Designing a nanobody against a barstar family protein

The target is a barstar family protein from Pseudomonadota, possibly a single domain of it. The site is a patch of helices and loops where hydrophobic side chains lie among polar and charged ones. All structures and outcomes here are predictions from a structural model, and none has been verified by experiment.

The target sequence is MEELIKALYYLLWFPGYFGFNWDALYDCLRDLSWIPCQKIVLVHESLPRLPIDDLQVYLEILRDSVLDWVDDDRHEIEVVFRTIDRSVVESLLKN

The starting nanobody is EVQLVESGGGVVQPGGSLRLSCVASRILDDDTLMAWYRQTPGNQRDWLATILDESFINYADSVKGRFTVSRDNAKNTVYLQMNSLRPEDTALYYCRDFEGNYWGQGTLVTVSS

Backbone model:
Amino acid sequence: MEELIKALYYLLWFPGYFGFNWDALYDCLRDLSWIPCQKIVLVHESLPRLPIDDLQVYLEILRDSVLDWVDDDRHEIEVVFRTIDRSVVESLLKN
Amino acid sequence: EVQLVESGGGVVQPGGSLRLSCVASRILDDDTLMAWYRQTPGNQRDWLATILDESFINYADSVKGRFTVSRDNAKNTVYLQMNSLRPEDTALYYCRDFEGNYWGQGTLVTVSS
């Protein structure tokens, strides 16, 4: 968890008040006001090495963030996984 | 509805081994994500291991190197091989089917001298 959240913090230049937890990640991915680019593409070359329940929370945050920007033209989030990871991602998001 | 039946629990001495089985009422294939958890009284279920296929198997740090998860799709069964058991491994052990978030009734493992 910590390594993934730190990576996103640095890659997306999260604010200094960032709390390094799932709720903070959720809030930042719905804000993005400090990001000058309209479109953000999160490419996963492999699934994060997390406990399965944490991986599920992460994927749910990504799904919700993608959906929340659909009707807002200020930003767009696209999330990419390898085809080999499809079954795990689908299984965790079906609930 | 999927029914999951865990078995193989029992009383064992520290350092001992047990193999748990989880038999599913539906056909299991390599697209079926399955997991093992355990629970002590008054606590939340702790994740132990997850298996999809040979290329996606993960363990909690607390059991890595001691527990091995496997599956036999021909028998609709997922296994948890538990080695080098410790008193802190005493718990009710559950399997979970992510294809609808189903859980079994659990099988009790007691590790004591």
């Amino acid at each position: 968890m910590e390594e993934l959240i730190k990576a996103l913090y640095y890659l997306l230049w999260f604010p200094g008040y960032f709390g390094f937890n799932w709720d903070a990640l959720y809030d930042c991915l719905r804000d993005l006001s400090w990001i000058p680019c309209q479109k953000i593409v999160l490419v996963h070359e492999s699934l994060p090495r997390l406990p399965i329940d944490d991986l599920q929370v992460y994927l749910e945050i990504l799904r919700d963030s993608v959906l929340d920007w659909v009707d807002d033209d200020r930003h767009e989030i696209e999330v990419v996984f390898r085809t080999i990871d499809r079954s795990v991602v689908e299984s965790l998001l079906k609930n | 509805e999927v029914q999951l039946v865990e078995s193989g629990g029992g009383v064992v001495q520290p350092g001992g081994s047990l193999r748990l089985s989880c038999v599913a009422s539906r056909i299991l294939d390599d697209d079926t994500l399955m997991a093992w958890y355990r629970q002590t009284p008054g606590n939340q279920r702790d994740w132990l291991a997850t298996i999809l296929d040979e290329s996606f198997i993960n363990y909690a740090d607390s059991v890595k190197g001691r527990f091995t998860v496997s599956r036999d799709n021909a028998k609709n069964t997922v296994y948890l091989q538990m080695n080098s058991l410790r008193p802190e491994d005493t718990a009710l052990y559950y399997c979970r089917d992510f294809e609808g978030n189903y859980w079994g009734q659990g099988t009790l493992v007691t590790v004591s001298s």

Numbering is sequential along each chain and follows no antibody scheme. Replacements are always in the binder, and each trial modifies the incumbent, the best design so far. Initially, binder Trp47, Thr50 and Phe98 gather around target Ile52, while binder Arg96 forms a salt bridge with target Asp53.

The first trial combines Leu33 to Phe in CDR1 with Leu52 to Phe and Asn58 to Ser in CDR2. Relative to the incumbent, it is predicted to bind worse. Leu33 lay against target Ser91 and Leu92, Leu52 met target Ser87, and Asn58 had no stable partner. The variant cannot be placed reliably, so its contacts offer no explanation.

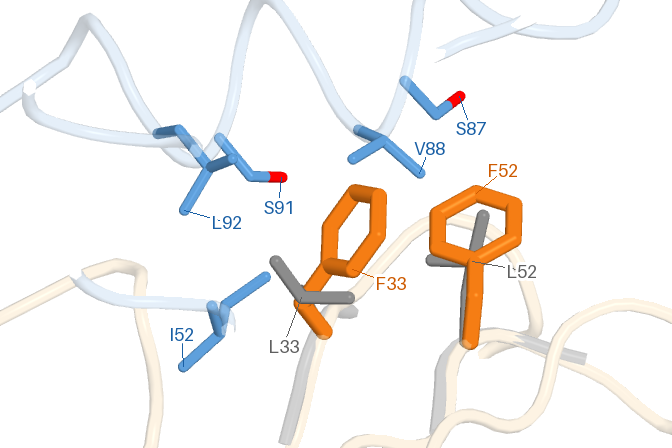
Leu33 to Phe and Leu52 to Phe near target Ser87, Ser91 and Leu92, overlaid on the earlier pose, with old side chains gray, new ones orange and target residues blue. Each close-up shows one of several predicted models, with close polar atoms joined by dashes; the description keeps to bonds found in a majority of the models.

Next come Asp31 to Glu in CDR1 and Phe56 to Leu in CDR2. Against the incumbent, the pair likely loses on predicted binding. Asp31 hydrogen-bonded to target Ser87, and Phe56 covered target Leu47 and Val88. No dependable pose emerges, but the longer acid may misplace its charge, or leucine may cover too little.

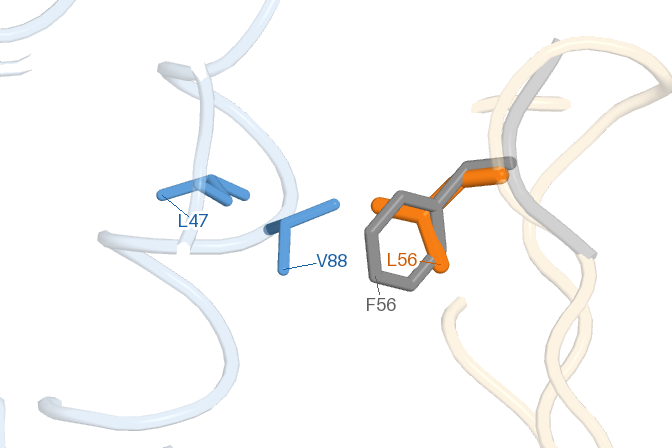
Phe56 to Leu beside target Leu47 and Val88, overlaid on the earlier pose.

In CDR3, modeling suggests that Phe98 to Tyr with Gly100 to Arg costs affinity. Phe98 rested on target Ile52 and Leu92, while Gly100 grazed target Asn95. The new arrangement is uncertain; a hydroxyl may suit that hydrophobic spot poorly, or the loop may need glycine's flexibility.

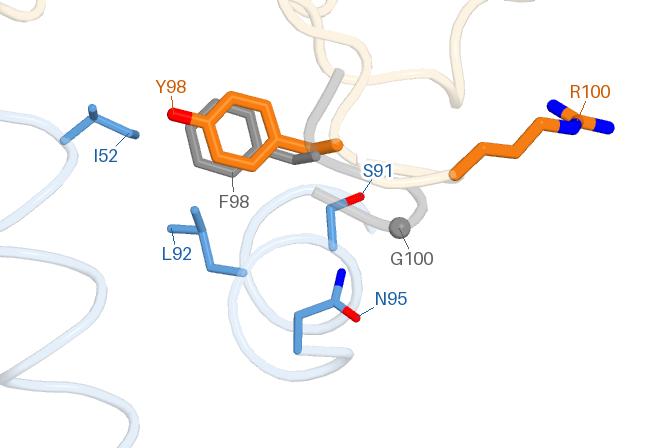
Phe98 to Tyr and Gly100 to Arg near target Ile52, Ser91, Leu92 and Asn95.

With Leu33 to Phe, Phe56 to Tyr and Phe98 to Trp, the nanobody is predicted to bind better than the incumbent. Phe33 keeps target Ser91 and Leu92 and adds Ile52 and Val88. Tyr56 preserves the old packing. Trp98 retains target Ile52 and Leu92, reaches Gln56 and hydrogen-bonds to Asp53, as an indole can and a phenyl ring cannot.

Elsewhere, binder Asp31 and Tyr37 lose their hydrogen bonds, while binder Asn58 gains one to the backbone of target Leu50. Fuller hydrophobic coverage plausibly explains the result, though credit cannot be divided. All three replacements carry forward.

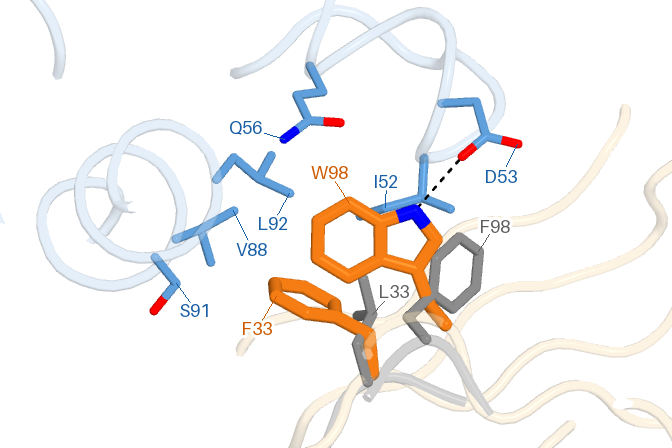
Phe98 to Trp and Leu33 to Phe around target Ile52, Asp53, Val88 and Leu92, with the old binder overlaid on the new pose.

Asn58 to Lys with Tyr59 to Lys, both in CDR2, is expected to lose heavily to the incumbent. Asn58 held that backbone bond and lay against target Arg49, which Tyr59 brushed. The variant has no trustworthy pose, but positive charges beside an arginine could repel it.

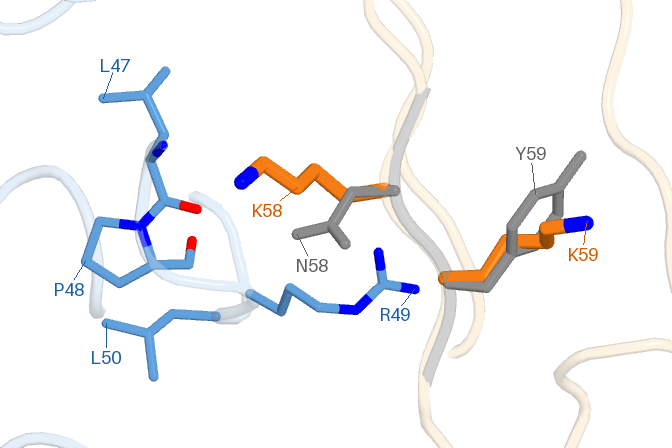
Asn58 to Lys and Tyr59 to Lys near target Arg49 and Leu50, overlaid on the earlier pose.

Upon Phe33 to Leu and Trp98 to Asn, modeling suggests a large loss of affinity. Both rings covered target Ile52 and Leu92. The model cannot settle on a placement, perhaps because the smaller side chains leave this surface exposed.

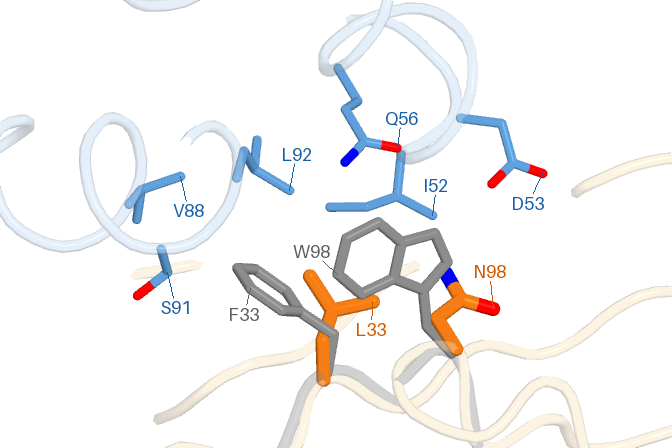
Phe33 to Leu and Trp98 to Asn around target Ile52 and Leu92, overlaid on the earlier pose.

Relative to the incumbent, a variant with Leu52 to Met, Asn58 to Leu and Trp98 to Lys is predicted to bind far worse. Leu52 only skimmed target Val88, so more seems at stake in the other replacements: leucine lacks asparagine's polar amide, and lysine lacks tryptophan's broad face. The new contacts remain unresolved.

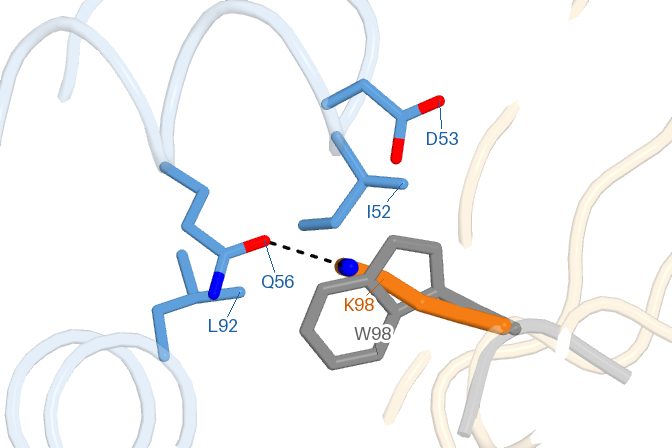
Trp98 to Lys near target Ile52, Asp53, Gln56 and Leu92.

Against the incumbent, Leu52 to Ile with Asn58 to Val is expected to lose by a wide margin. No reliable pose results. Valine's side chain cannot hydrogen-bond to the backbone of target Leu50, and branching close to the main chain at either position might disturb CDR2.

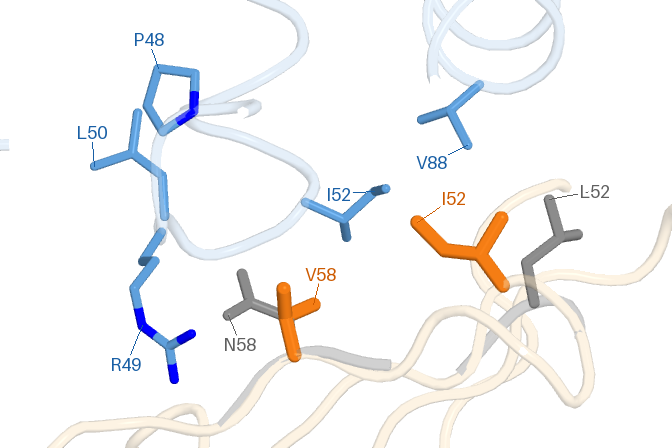
Asn58 to Val and Leu52 to Ile near target Arg49, Leu50 and Val88, overlaid on the earlier pose.

Modeling suggests that Phe33 to Leu with Tyr56 to Arg sharply lowers affinity. Both rings met target Val88, and Tyr56 also covered target Leu47. The variant's position is uncertain, but a smaller side chain and a charged one presumably cover these hydrophobic residues less well.

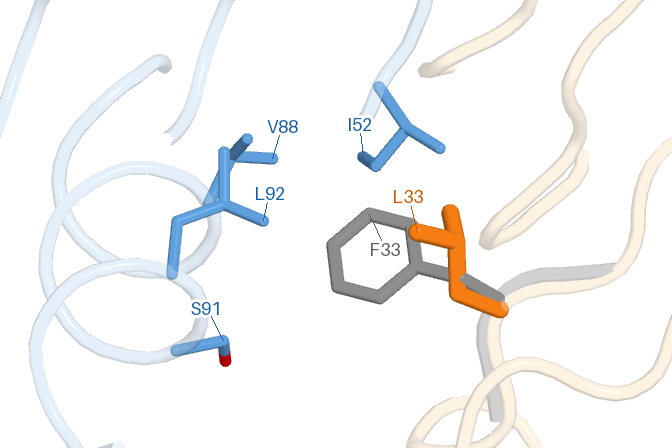
Phe33 to Leu near target Ile52, Val88, Ser91 and Leu92, overlaid on the earlier pose.

With Thr50 to Trp in CDR2 and Glu99 to Arg in CDR3, the nanobody is predicted to bind far better than the incumbent. Thr50 touched only target Ile52. Trp50 spreads over target Pro51, Ile52, Leu55 and Val88 and hydrogen-bonds to the Leu50 backbone, which binder Asn58 releases.

Glu99 had no lasting partner in the incumbent, whereas Arg99 bonds to the side chain and backbone of target Ser91. Binder Asp31 also engages that serine and pairs with target Lys94. Either replacement could drive the gain, and both carry forward.

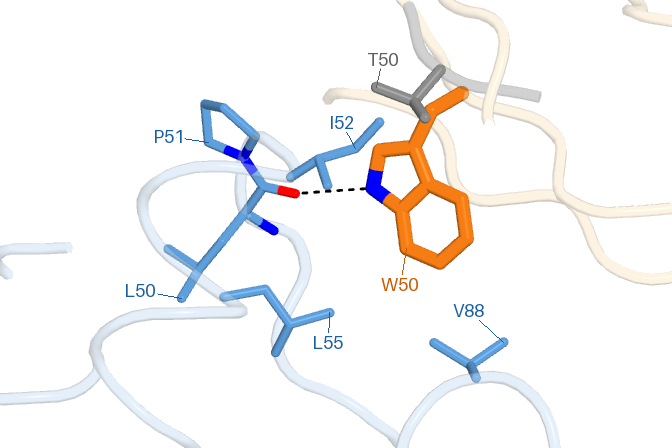
Thr50 to Trp among target Leu50, Pro51, Ile52, Leu55 and Val88.

Asp31 to Glu with Arg96 to Ile in CDR3 is expected to lose badly to the incumbent. The model finds no convincing placement. Isoleucine cannot maintain the salt bridge to target Asp53, and glutamate may overshoot target Ser91 and Lys94.

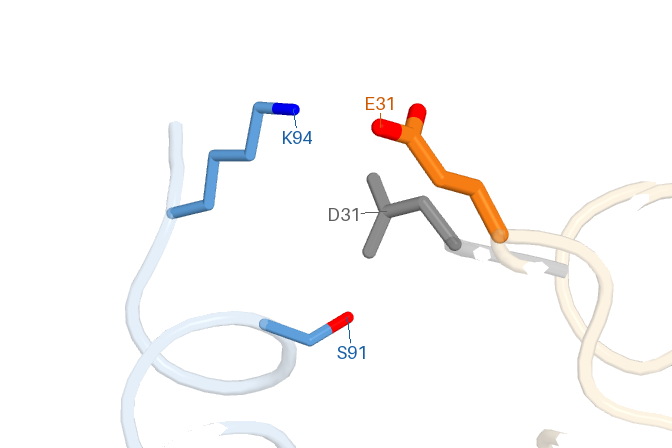
Asp31 to Glu beside target Ser91 and Lys94.

Phe33 to Leu and Trp98 to Asn now recur, and modeling suggests a steep drop in affinity. The pose is again undetermined. Binder Trp50 apparently cannot compensate for removing both rings from target Ile52 and Leu92.

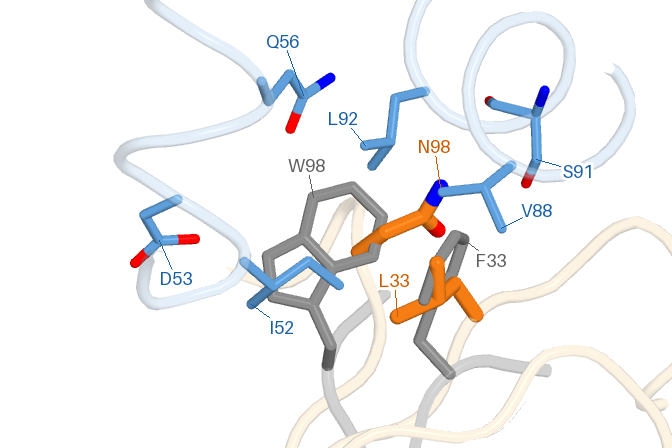
Phe33 to Leu and Trp98 to Asn near target Ile52, Asp53 and Leu92.

Relative to the incumbent, a variant with Trp50 to Val and Tyr56 to Leu is predicted to bind much worse. Trp50 bonded to the target Leu50 backbone, and Tyr56 had come to bond with target Asp85. No clear pose is available, but these smaller aliphatic side chains can supply neither bond.

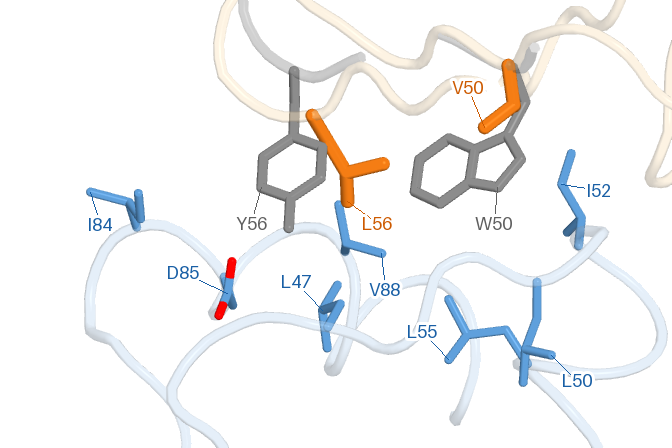
Tyr56 to Leu and Trp50 to Val near target Leu50, Ile52, Asp85 and Val88, overlaid on the earlier pose.

Against the incumbent, Leu52 to Phe with Asn58 to Ser likely wins on predicted binding. Phe52 keeps target Ser87 and Val88 and extends to Ser91, although binder Trp50 leaves Val88. Asn58 had shifted its bond to the backbone of target Pro48, whereas Ser58 merely brushes target Arg49 and Leu50. The added packing may outweigh the lost bond, and both replacements carry forward. They also appeared in the losing first trial, so their value seems to depend on their neighbors.

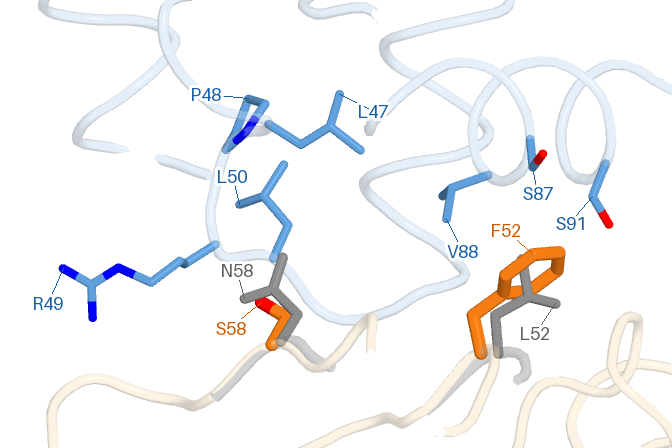
Leu52 to Phe and Asn58 to Ser near target Arg49, Leu50, Ser87, Val88 and Ser91.

Upon Phe52 to Leu and Trp98 to Asn, modeling suggests that affinity falls greatly. Leu52 makes no persistent contact. Asn98 keeps target Ile52 and the bond to Asp53 but loses Gln56 and Leu92. Binder Tyr56 also leaves target Leu47 for Ile84 and Ser87. The Asp53 bond apparently cannot make up for lost packing.

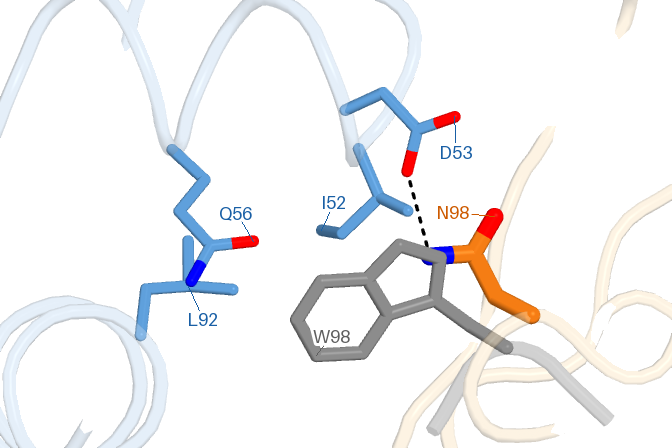
Trp98 to Asn near target Ile52, Asp53, Gln56 and Leu92.

With Phe33 to Leu, Ser58 to Asn and Trp98 to Phe, the nanobody is predicted to bind far worse than the incumbent. Leu33 gives up target Val88 and Ser91, while Phe98 keeps tryptophan's packing partners but loses the bond to target Asp53. These losses seem to outweigh a new bond from Asn58 to target Arg49.

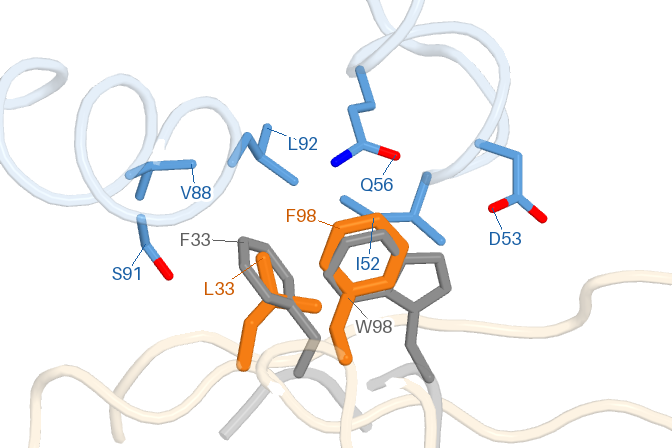
Trp98 to Phe and Phe33 to Leu around target Ile52, Asp53, Val88 and Leu92.

The best design overall comes from the trial of Leu52 to Phe with Asn58 to Ser, and is predicted to bind far better than the start.

Its sequence is EVQLVESGGGVVQPGGSLRLSCVASRILDDDTFMAWYRQTPGNQRDWLAWIFDESYISYADSVKGRFTVSRDNAKNTVYLQMNSLRPEDTALYYCRDWRGNYWGQGTLVTVSS

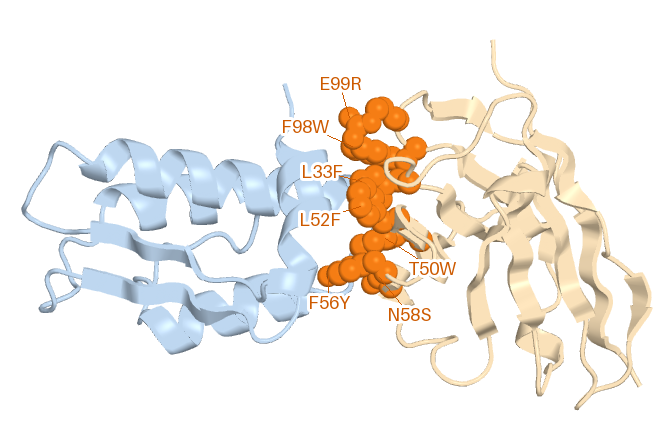
The final complex, with the target pale blue, the binder pale orange and side chains that differ from the start as orange spheres.

The predictions favor broad aromatic coverage of target Ile52, Val88 and Leu92 and their surroundings, supplied by binder Phe33, Trp50, Phe52, Tyr56 and Trp98 alongside framework Trp47. They favor rings that also hydrogen-bond: binder Trp50 to the target Leu50 backbone, Tyr56 to target Asp85, and Trp98 to target Asp53. At the rim, they favor binder Arg96 opposite target Asp53, binder Asp31 and Arg99 at target Ser91, and a small polar residue at binder position 58.

They disfavor shrinking the rings, placing charges on the hydrophobic patch, removing the Asp53 salt bridge and adding lysines beside target Arg49. Because every trial combines replacements, these preferences are firmer as a pattern than at any single position.